Q: A phenylalanine, the only aromatic residue at the site, sits on a strand of the target, bacterial pseudouridine-5-phosphate glycosidase.

The target sequence is: MVIAAMAGIRIFATGGIGGVHRGAETSFDVSADLQELAQTSVAVVCAGAKSILDLRLTMEYLETHGVPVIGYQTDRLPAFFTRRSVVPVNYRLDSTAEMARVLHAKWAMGLQGGVVIANPIPQEFAMPEMEIDAAIGEALEDAQRQGIGGKETTPFLLSRVNALTGGNSLTANIALVLNNARLASGVARELAALA

The starting minibinder, 79 residues long, is: GVEYLLLHVADGRWVAVLEDFSEEDAEGLADLVDFVVFARVDEDGRIISFVARDDEVEIFRSTDLEEVSRAAREYRASR

A model of the two together, with the target as the first chain:
Amino acid sequence: MVIAAMAGIRIFATGGIGGVHRGAETSFDVSADLQELAQTSVAVVCAGAKSILDLRLTMEYLETHGVPVIGYQTDRLPAFFTRRSVVPVNYRLDSTAEMARVLHAKWAMGLQGGVVIANPIPQEFAMPEMEIDAAIGEALEDAQRQGIGGKETTPFLLSRVNALTGGNSLTANIALVLNNARLASGVARELAALA
Amino acid sequence: GVEYLLLHVADGRWVAVLEDFSEEDAEGLADLVDFVVFARVDEDGRIISFVARDDEVEIFRSTDLEEVSRAAREYRASR
């Protein structure tokens, strides 16, 4: 995944950041996205970490490496297909103007490292927590039965969750990426006004 | 290769969408930006070229984002 500040671009939108897989405390398997965020002075708007990841370990990694997680109109980290998790964000801001002022100040001071802007999936596309948890559980069992591991885990689980939800997870994924791009565009517009 | 959508929001400000969405998938973004550019990348994540399009028709491509941006602006102004 390319997160580098190519051609001076500092604001990015994606569906969800990569994270710390369940069991990573024994395998040290950490997403390259997290390592890149720790070293690149960019802002990434996302719907949290992908729902198959360990949200608490992902937040601990970001905190350890000085990457703040700011909830947009939320005090809880979104869990990709669901709007809220039990994991709190570091900060909450409620407007693109506030977001832009924070980024402007951070970059003017030359502070290194990325910022995550966690933006919950639109309510109308959010999926019931019980349905998603059940689908993830079944997908994890399927992965174990088929010997799926390593780099193949995430694509396999997302595909199985989509099949188990009747295509709803694909629709939700598209919706949350567009929602993140809209927020990111608003932040970028506000940043341009501050210049 | 993969193409990422670059949204031109204001002079000097861009947003990169880090999913390989098609133009059709990005339909709801047209009223938020003044134009879009596509970044083609290789498997190492390096940008090969930038491409400006109008309704899937290529207008201009270059390895220089500023050249593509200028071409897109001139095209839009001539319409």

How do they meet?

A: All structures and shifts in binding here come from prediction, with nothing measured. The binder's Ala16 and Leu18 form backbone hydrogen bonds with the target strand running from Ile11 through that Phe12 to Ala13. Other binder residues lie against the target helix spanning Val177 to Ala192 and the target's N-terminal segment.

Q: One design combines p.Trp14Glu, p.Leu18Pro, p.Ala26Val and p.Leu29Phe. Binder Trp14 touches target Ile9, Leu18 meets target Met1 and Phe12, Ala26 has no stable partner, and Leu29 rests on target Leu178 and Ala181. What happens?

A: The predicted effect is strongly negative, and the binder cannot be placed reliably. Proline lacks an amide hydrogen and could disrupt pairing with target Ala13, but the other substitutions may share the blame.

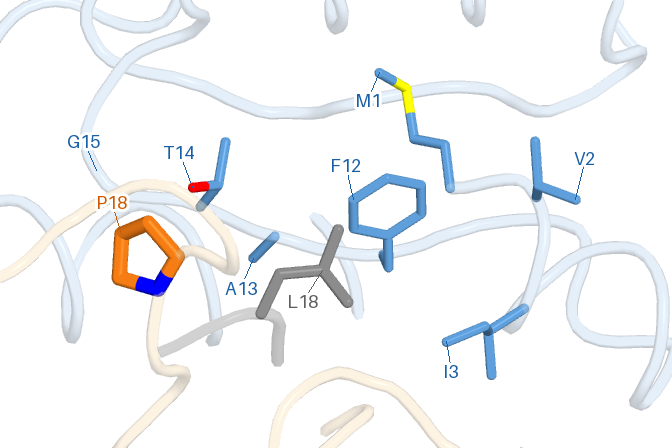
The p.Leu18Pro site near target Phe12 and Ala13, with the old side chain gray, the new one orange and target residues blue. Dashes in these pictures mark polar contacts in a single prediction; the discussion ignores those that don't recur across predictions.

Q: Binder Val15, on the second strand, sits against target Ile11 and Ala184. What does p.Val15Leu do?

A: It has a negative predicted effect. Leucine keeps those partners and reaches target Ser185, while binder Ile47 picks up target Ala5. The added contacts don't explain the loss; perhaps compact, beta-branched valine suits the strand better.

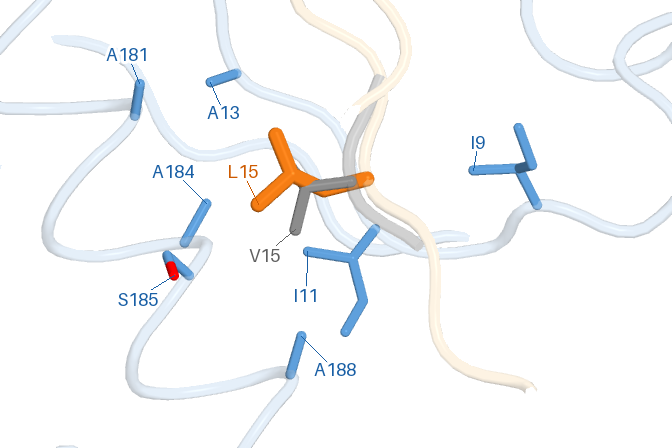
The p.Val15Leu site with target Ile11, Ala184 and Ser185.

Q: And p.Val9Tyr? That valine, on the binder's first strand, nestles against target Ser185, Ala188 and Arg189.

A: The predicted effect is negative. Tyrosine hydrogen-bonds to target Ser185 but leaves Ala188 and Arg189, and binder Leu32 loses its backbone hydrogen bond to that arginine. The ring is probably too large to sit where valine does.

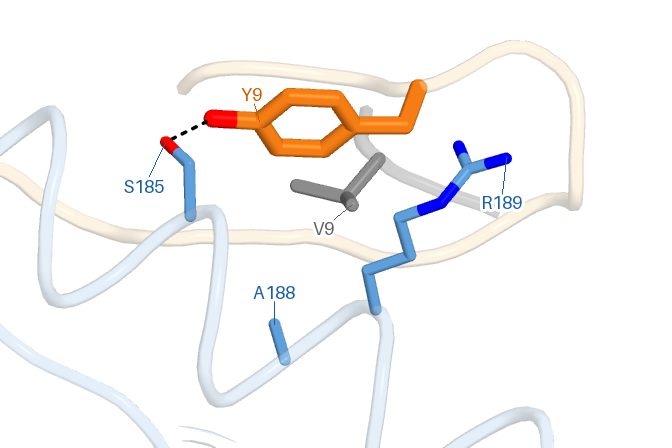
The p.Val9Tyr site with target Ser185, Ala188 and Arg189.

Q: Take p.Ala10Leu, p.Trp14Ala, p.Leu18Phe and p.Gly45Ile together. Binder Ala10 and Gly45 only graze target Ala192 and Val2, respectively, while Trp14 covers target Ile9 and Leu18 meets target Met1, Phe12 and Ala13. How does that fare?

A: Its predicted effect is strongly negative, with no dependable binding arrangement. Shrinking one side chain and enlarging another near the paired strand might unseat it, though no single substitution is isolated.

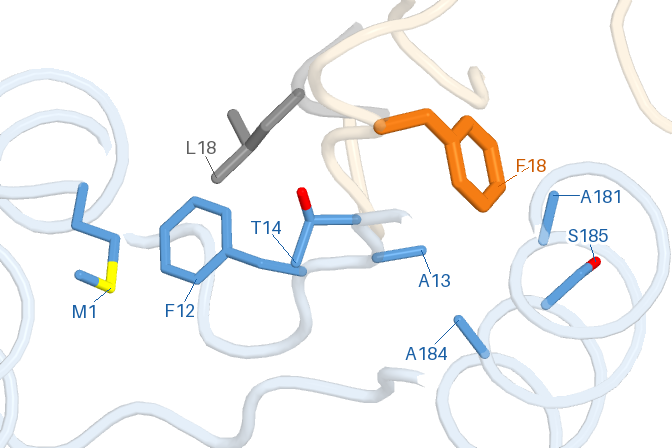
The p.Leu18Phe site with target Met1, Phe12 and Ala13.

Q: Tyr4, on the binder's first strand, leans on target Val2. What about p.Tyr4Asn?

A: The predicted effect is neutral, so the starting design remains the incumbent. Asparagine finds no lasting partner, while binder Ala16 gains contact with target Ile9. The ring's contribution appears small or easily offset.

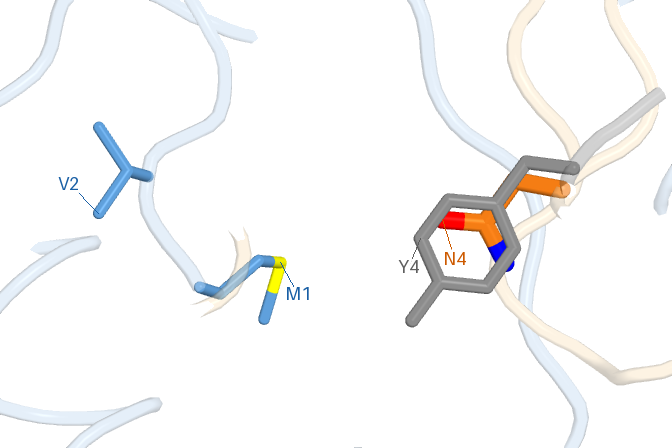
The p.Tyr4Asn site with target Met1 and Val2.

Q: Gly28, in the binder's first helix, hydrogen-bonds through its backbone to target Arg182. What follows from p.Gly28Glu?

A: The predicted effect is positive, and this design becomes the incumbent. Glutamate forms a salt bridge with target Arg182. That charge pairing plausibly helps, and replacing flexible glycine may also steady the helix.

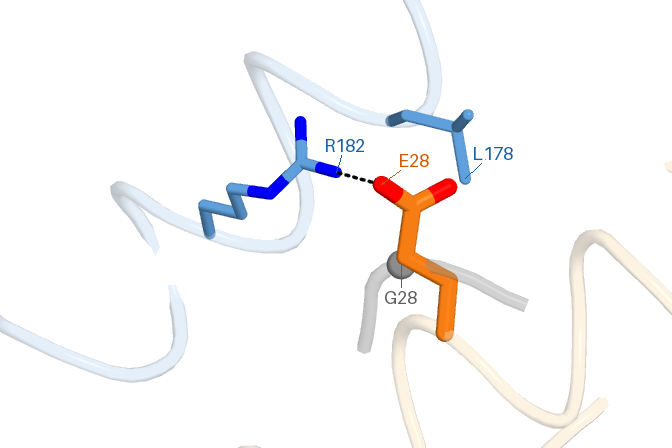
The p.Gly28Glu site with target Leu178 and Arg182.

Q: With Glu28 carried forward, what does p.Val9Ser do where the binder's valine meets target Ser185, Ala188 and Arg189?

A: It has a large negative predicted effect. Serine touches only target Ala188, and binder Leu32 again loses its hydrogen bond to target Arg189. Since small, polar serine and bulky tyrosine both fall short, this spot seems to need a modest nonpolar side chain.

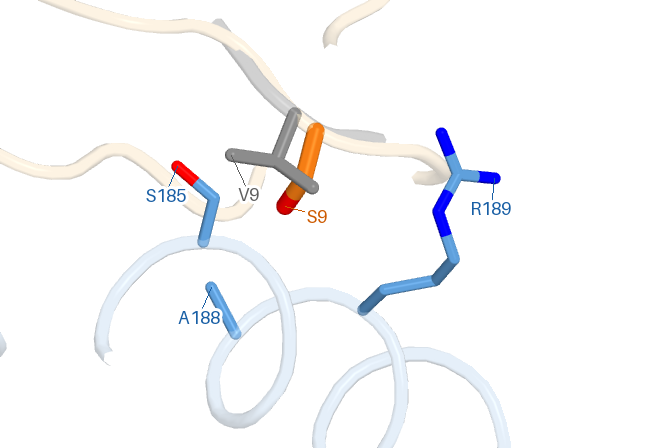
The p.Val9Ser site with target Ser185, Ala188 and Arg189.

Q: Consider p.Trp14Val, p.Glu19Leu, p.Glu28Gln and p.Leu29Tyr. In the incumbent, Trp14 touches target Ile9, Glu19 touches target Val177, Glu28 pairs with target Arg182, and Leu29 meets target Leu178 and Ala181. What is the result?

A: The predicted effect is strongly negative, and the binder docks differently. Its Val14 now meets target Ala188 and Arg189, Leu19 has no stable partner, Gln28 merely brushes target Leu178, and Tyr29 keeps only target Ala181. The lost salt bridge and altered packing could both contribute.

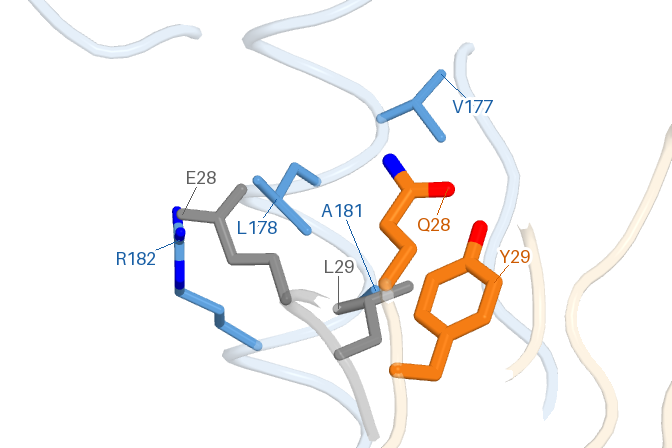
The p.Leu29Tyr and p.Glu28Gln sites with target Leu178, Ala181 and Arg182.

Q: Leu32, in a binder loop, lies against target Arg182 and makes that backbone hydrogen bond to target Arg189. How about p.Leu32Gln?

A: Predicted binding is essentially unchanged, and leucine stays. Glutamine preserves both interactions, presumably because the hydrogen bond needs no particular side chain and either residue can lie along an arginine.

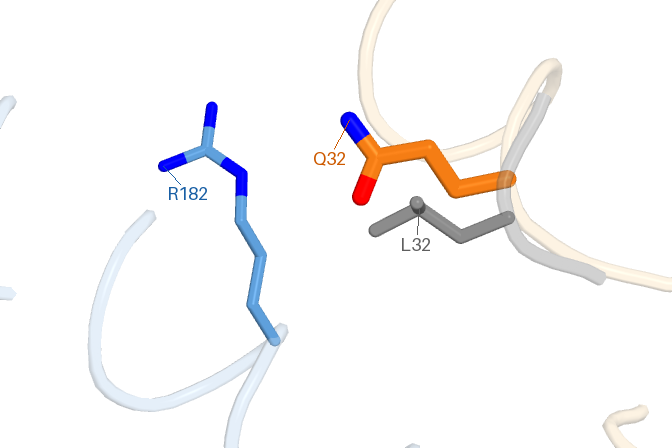
The p.Leu32Gln site with target Arg182.

Q: Leu6, on the binder's first strand, contacts target Ile9. What comes of p.Leu6Asp?

A: This substitution alone has a strongly negative predicted effect, leaving no trustworthy placement for the binder. A carboxylate is costly to bury among nonpolar residues, and aspartate is a poor strand former, so both the interface and the binder's sheet may suffer.

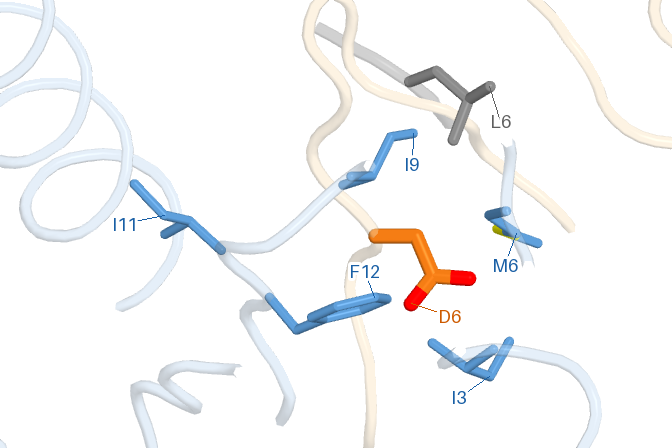
The p.Leu6Asp variant laid onto the incumbent's pose, with target Met6, Ile9 and Phe12.

Q: Another design joins p.Val9Ala, p.Trp14Arg, p.Leu18Arg and p.Glu19Phe. Binder Val9 meets target Ser185, Ala188 and Arg189, Trp14 meets target Ile9, Leu18 meets target Phe12 and Ala13, and Glu19 meets target Val177. Where does it land?

A: Far below the incumbent: the predicted effect is strongly negative, and no convincing complex emerges. Putting charges against nonpolar partners while trimming the valine is a plausible cause, but the contributions cannot be separated.

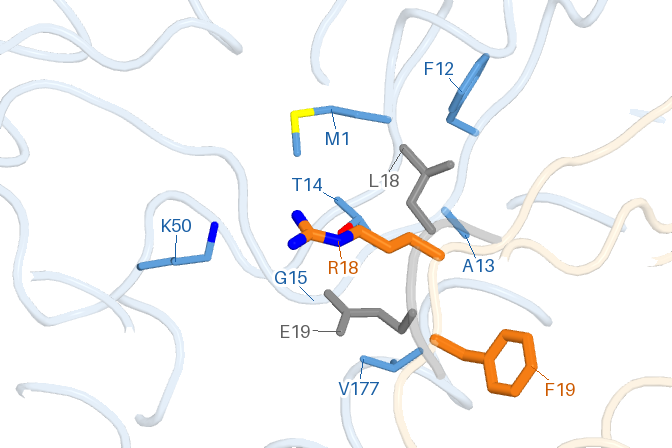
The p.Leu18Arg and p.Glu19Phe sites with target Phe12, Ala13 and Val177.

Q: What about p.Trp14Glu by itself, where the binder's second strand touches target Ile9?

A: The predicted effect is negative. Glutamate still reaches that isoleucine but probably covers it less well than a broad ring does. The loss is milder than in the combination containing this same substitution, suggesting that its companions add damage there.

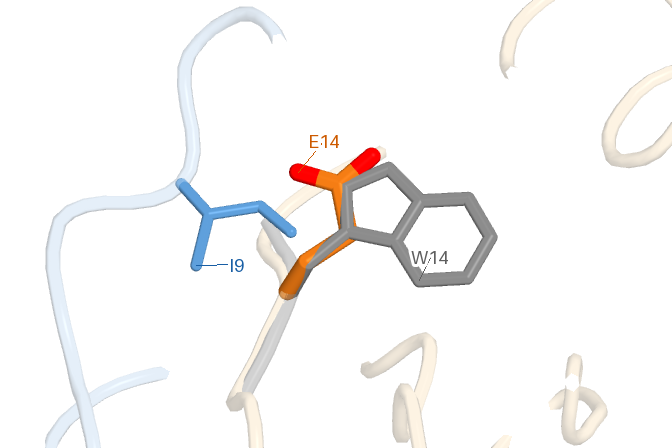
The p.Trp14Glu site with target Ile9.

Q: Phe21, in a binder loop, rests on target Val177 and Leu178. What does p.Phe21Leu bring?

A: A positive predicted effect, so Leu21 joins Glu28 in the incumbent. Leucine only skims target Val177, and the contacts don't account for the gain. A smaller side chain might let the loop settle more easily.

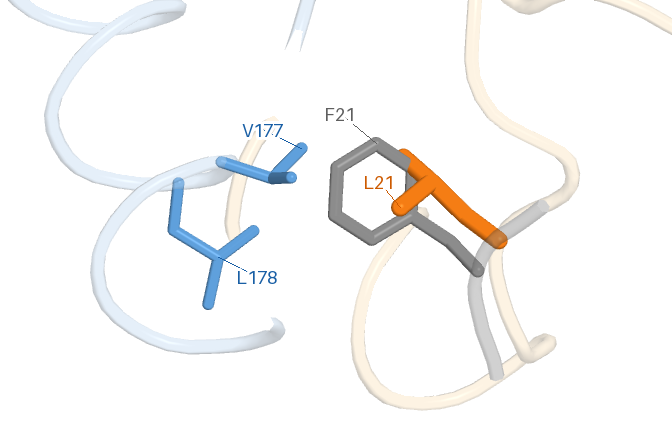
The p.Phe21Leu site with target Val177 and Leu178.

Q: Now take p.Arg13Gln, p.Asp25Gln, p.Val33Ile and p.Ile47Val. The binder's strand residue Arg13 touches target Ala188, Leu191 and Ala192, and its helical Asp25 touches target Leu178. In its loops, Val33 grazes target Ser185 and Arg189, and Ile47 now lacks a stable partner. What happens?

A: The predicted effect is positive, and all four enter the incumbent. Gln13 keeps target Ala188 and Ala192, Gln25 keeps target Leu178, Ile33 brushes target Ser185, and Val47 reaches target Ala5. Binder Leu21 gains target Leu178, while Leu29 shifts from there to target Arg182. Binder Glu28 trades its salt bridge for a backbone hydrogen bond to that arginine, so the bridge seems dispensable. Uncharged glutamines may suit their nonpolar neighbours better, but no one substitution can take the credit.

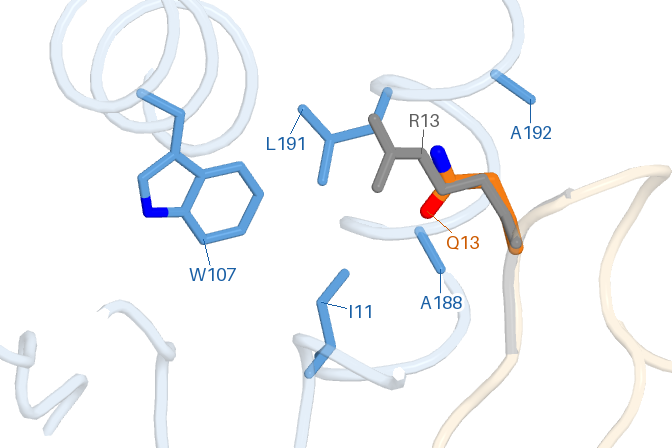
The p.Arg13Gln site with target Ala188, Leu191 and Ala192.

Q: In this incumbent, loop residue Glu19 hydrogen-bonds to target Thr14 and lies against it and target Val177. What does p.Glu19Asp do?

A: The predicted effect is neutral, and glutamate stays. The shorter aspartate keeps target Val177 and hydrogen-bonds to the backbone of target Gly15 instead. Elsewhere the binder gains packing on target Val177 and Leu178, but loses Asp31's backbone hydrogen bond to target Arg189 and Phe50's contact with target Ala7. These exchanges may roughly cancel.

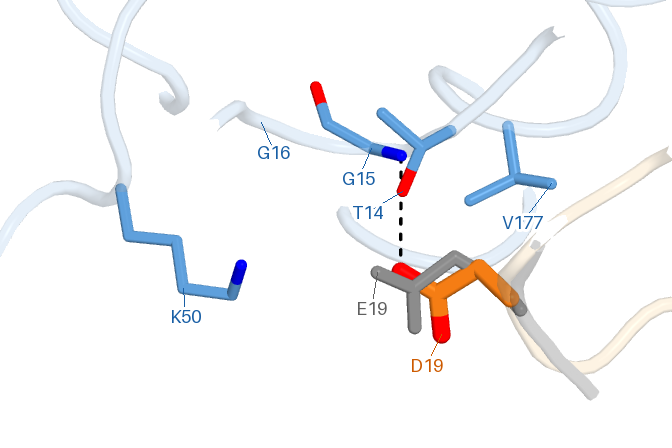
The p.Glu19Asp site with target Thr14, Gly15 and Val177.

Q: Which design is best overall?

A: The one carrying p.Arg13Gln, p.Phe21Leu, p.Asp25Gln, p.Gly28Glu, p.Val33Ile and p.Ile47Val. Relative to the start, their combined predicted effect is strongly positive, and the interface is modelled with confidence.

Its sequence is: GVEYLLLHVADGQWVAVLEDLSEEQAEELADLIDFVVFARVDEDGRVISFVARDDEVEIFRSTDLEEVSRAAREYRASR

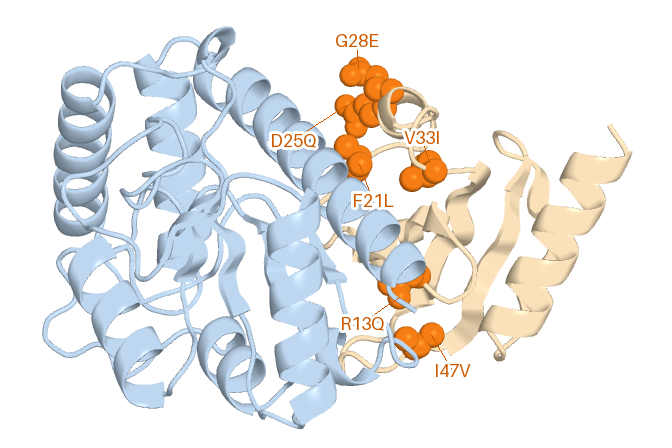
The whole final complex, with the target pale blue, the binder pale orange and side chains that differ from the start as orange spheres.

Q: So what does this target want from a binder?

A: The predictions favor backbone pairing from binder Ala16 and Leu18 to the target strand around Phe12, flanked by nonpolar side chains. That means compact valines at binder positions 9 and 15 against the target helix, and Leu6 and Trp14 over target Ile9. Binder Leu18 and Leu29 look worth keeping, though neither is changed alone.

They also favor leucine over phenylalanine at binder position 21, and glutamate over glycine at 28, near target Arg182, which pairs with binder Asp31 in the best design. The binder tolerates asparagine at 4, aspartate at 19 and glutamine at 32. The predictions argue against acidic residues facing target Ile9, a bulky or small polar residue at binder position 9, and a longer side chain at 15.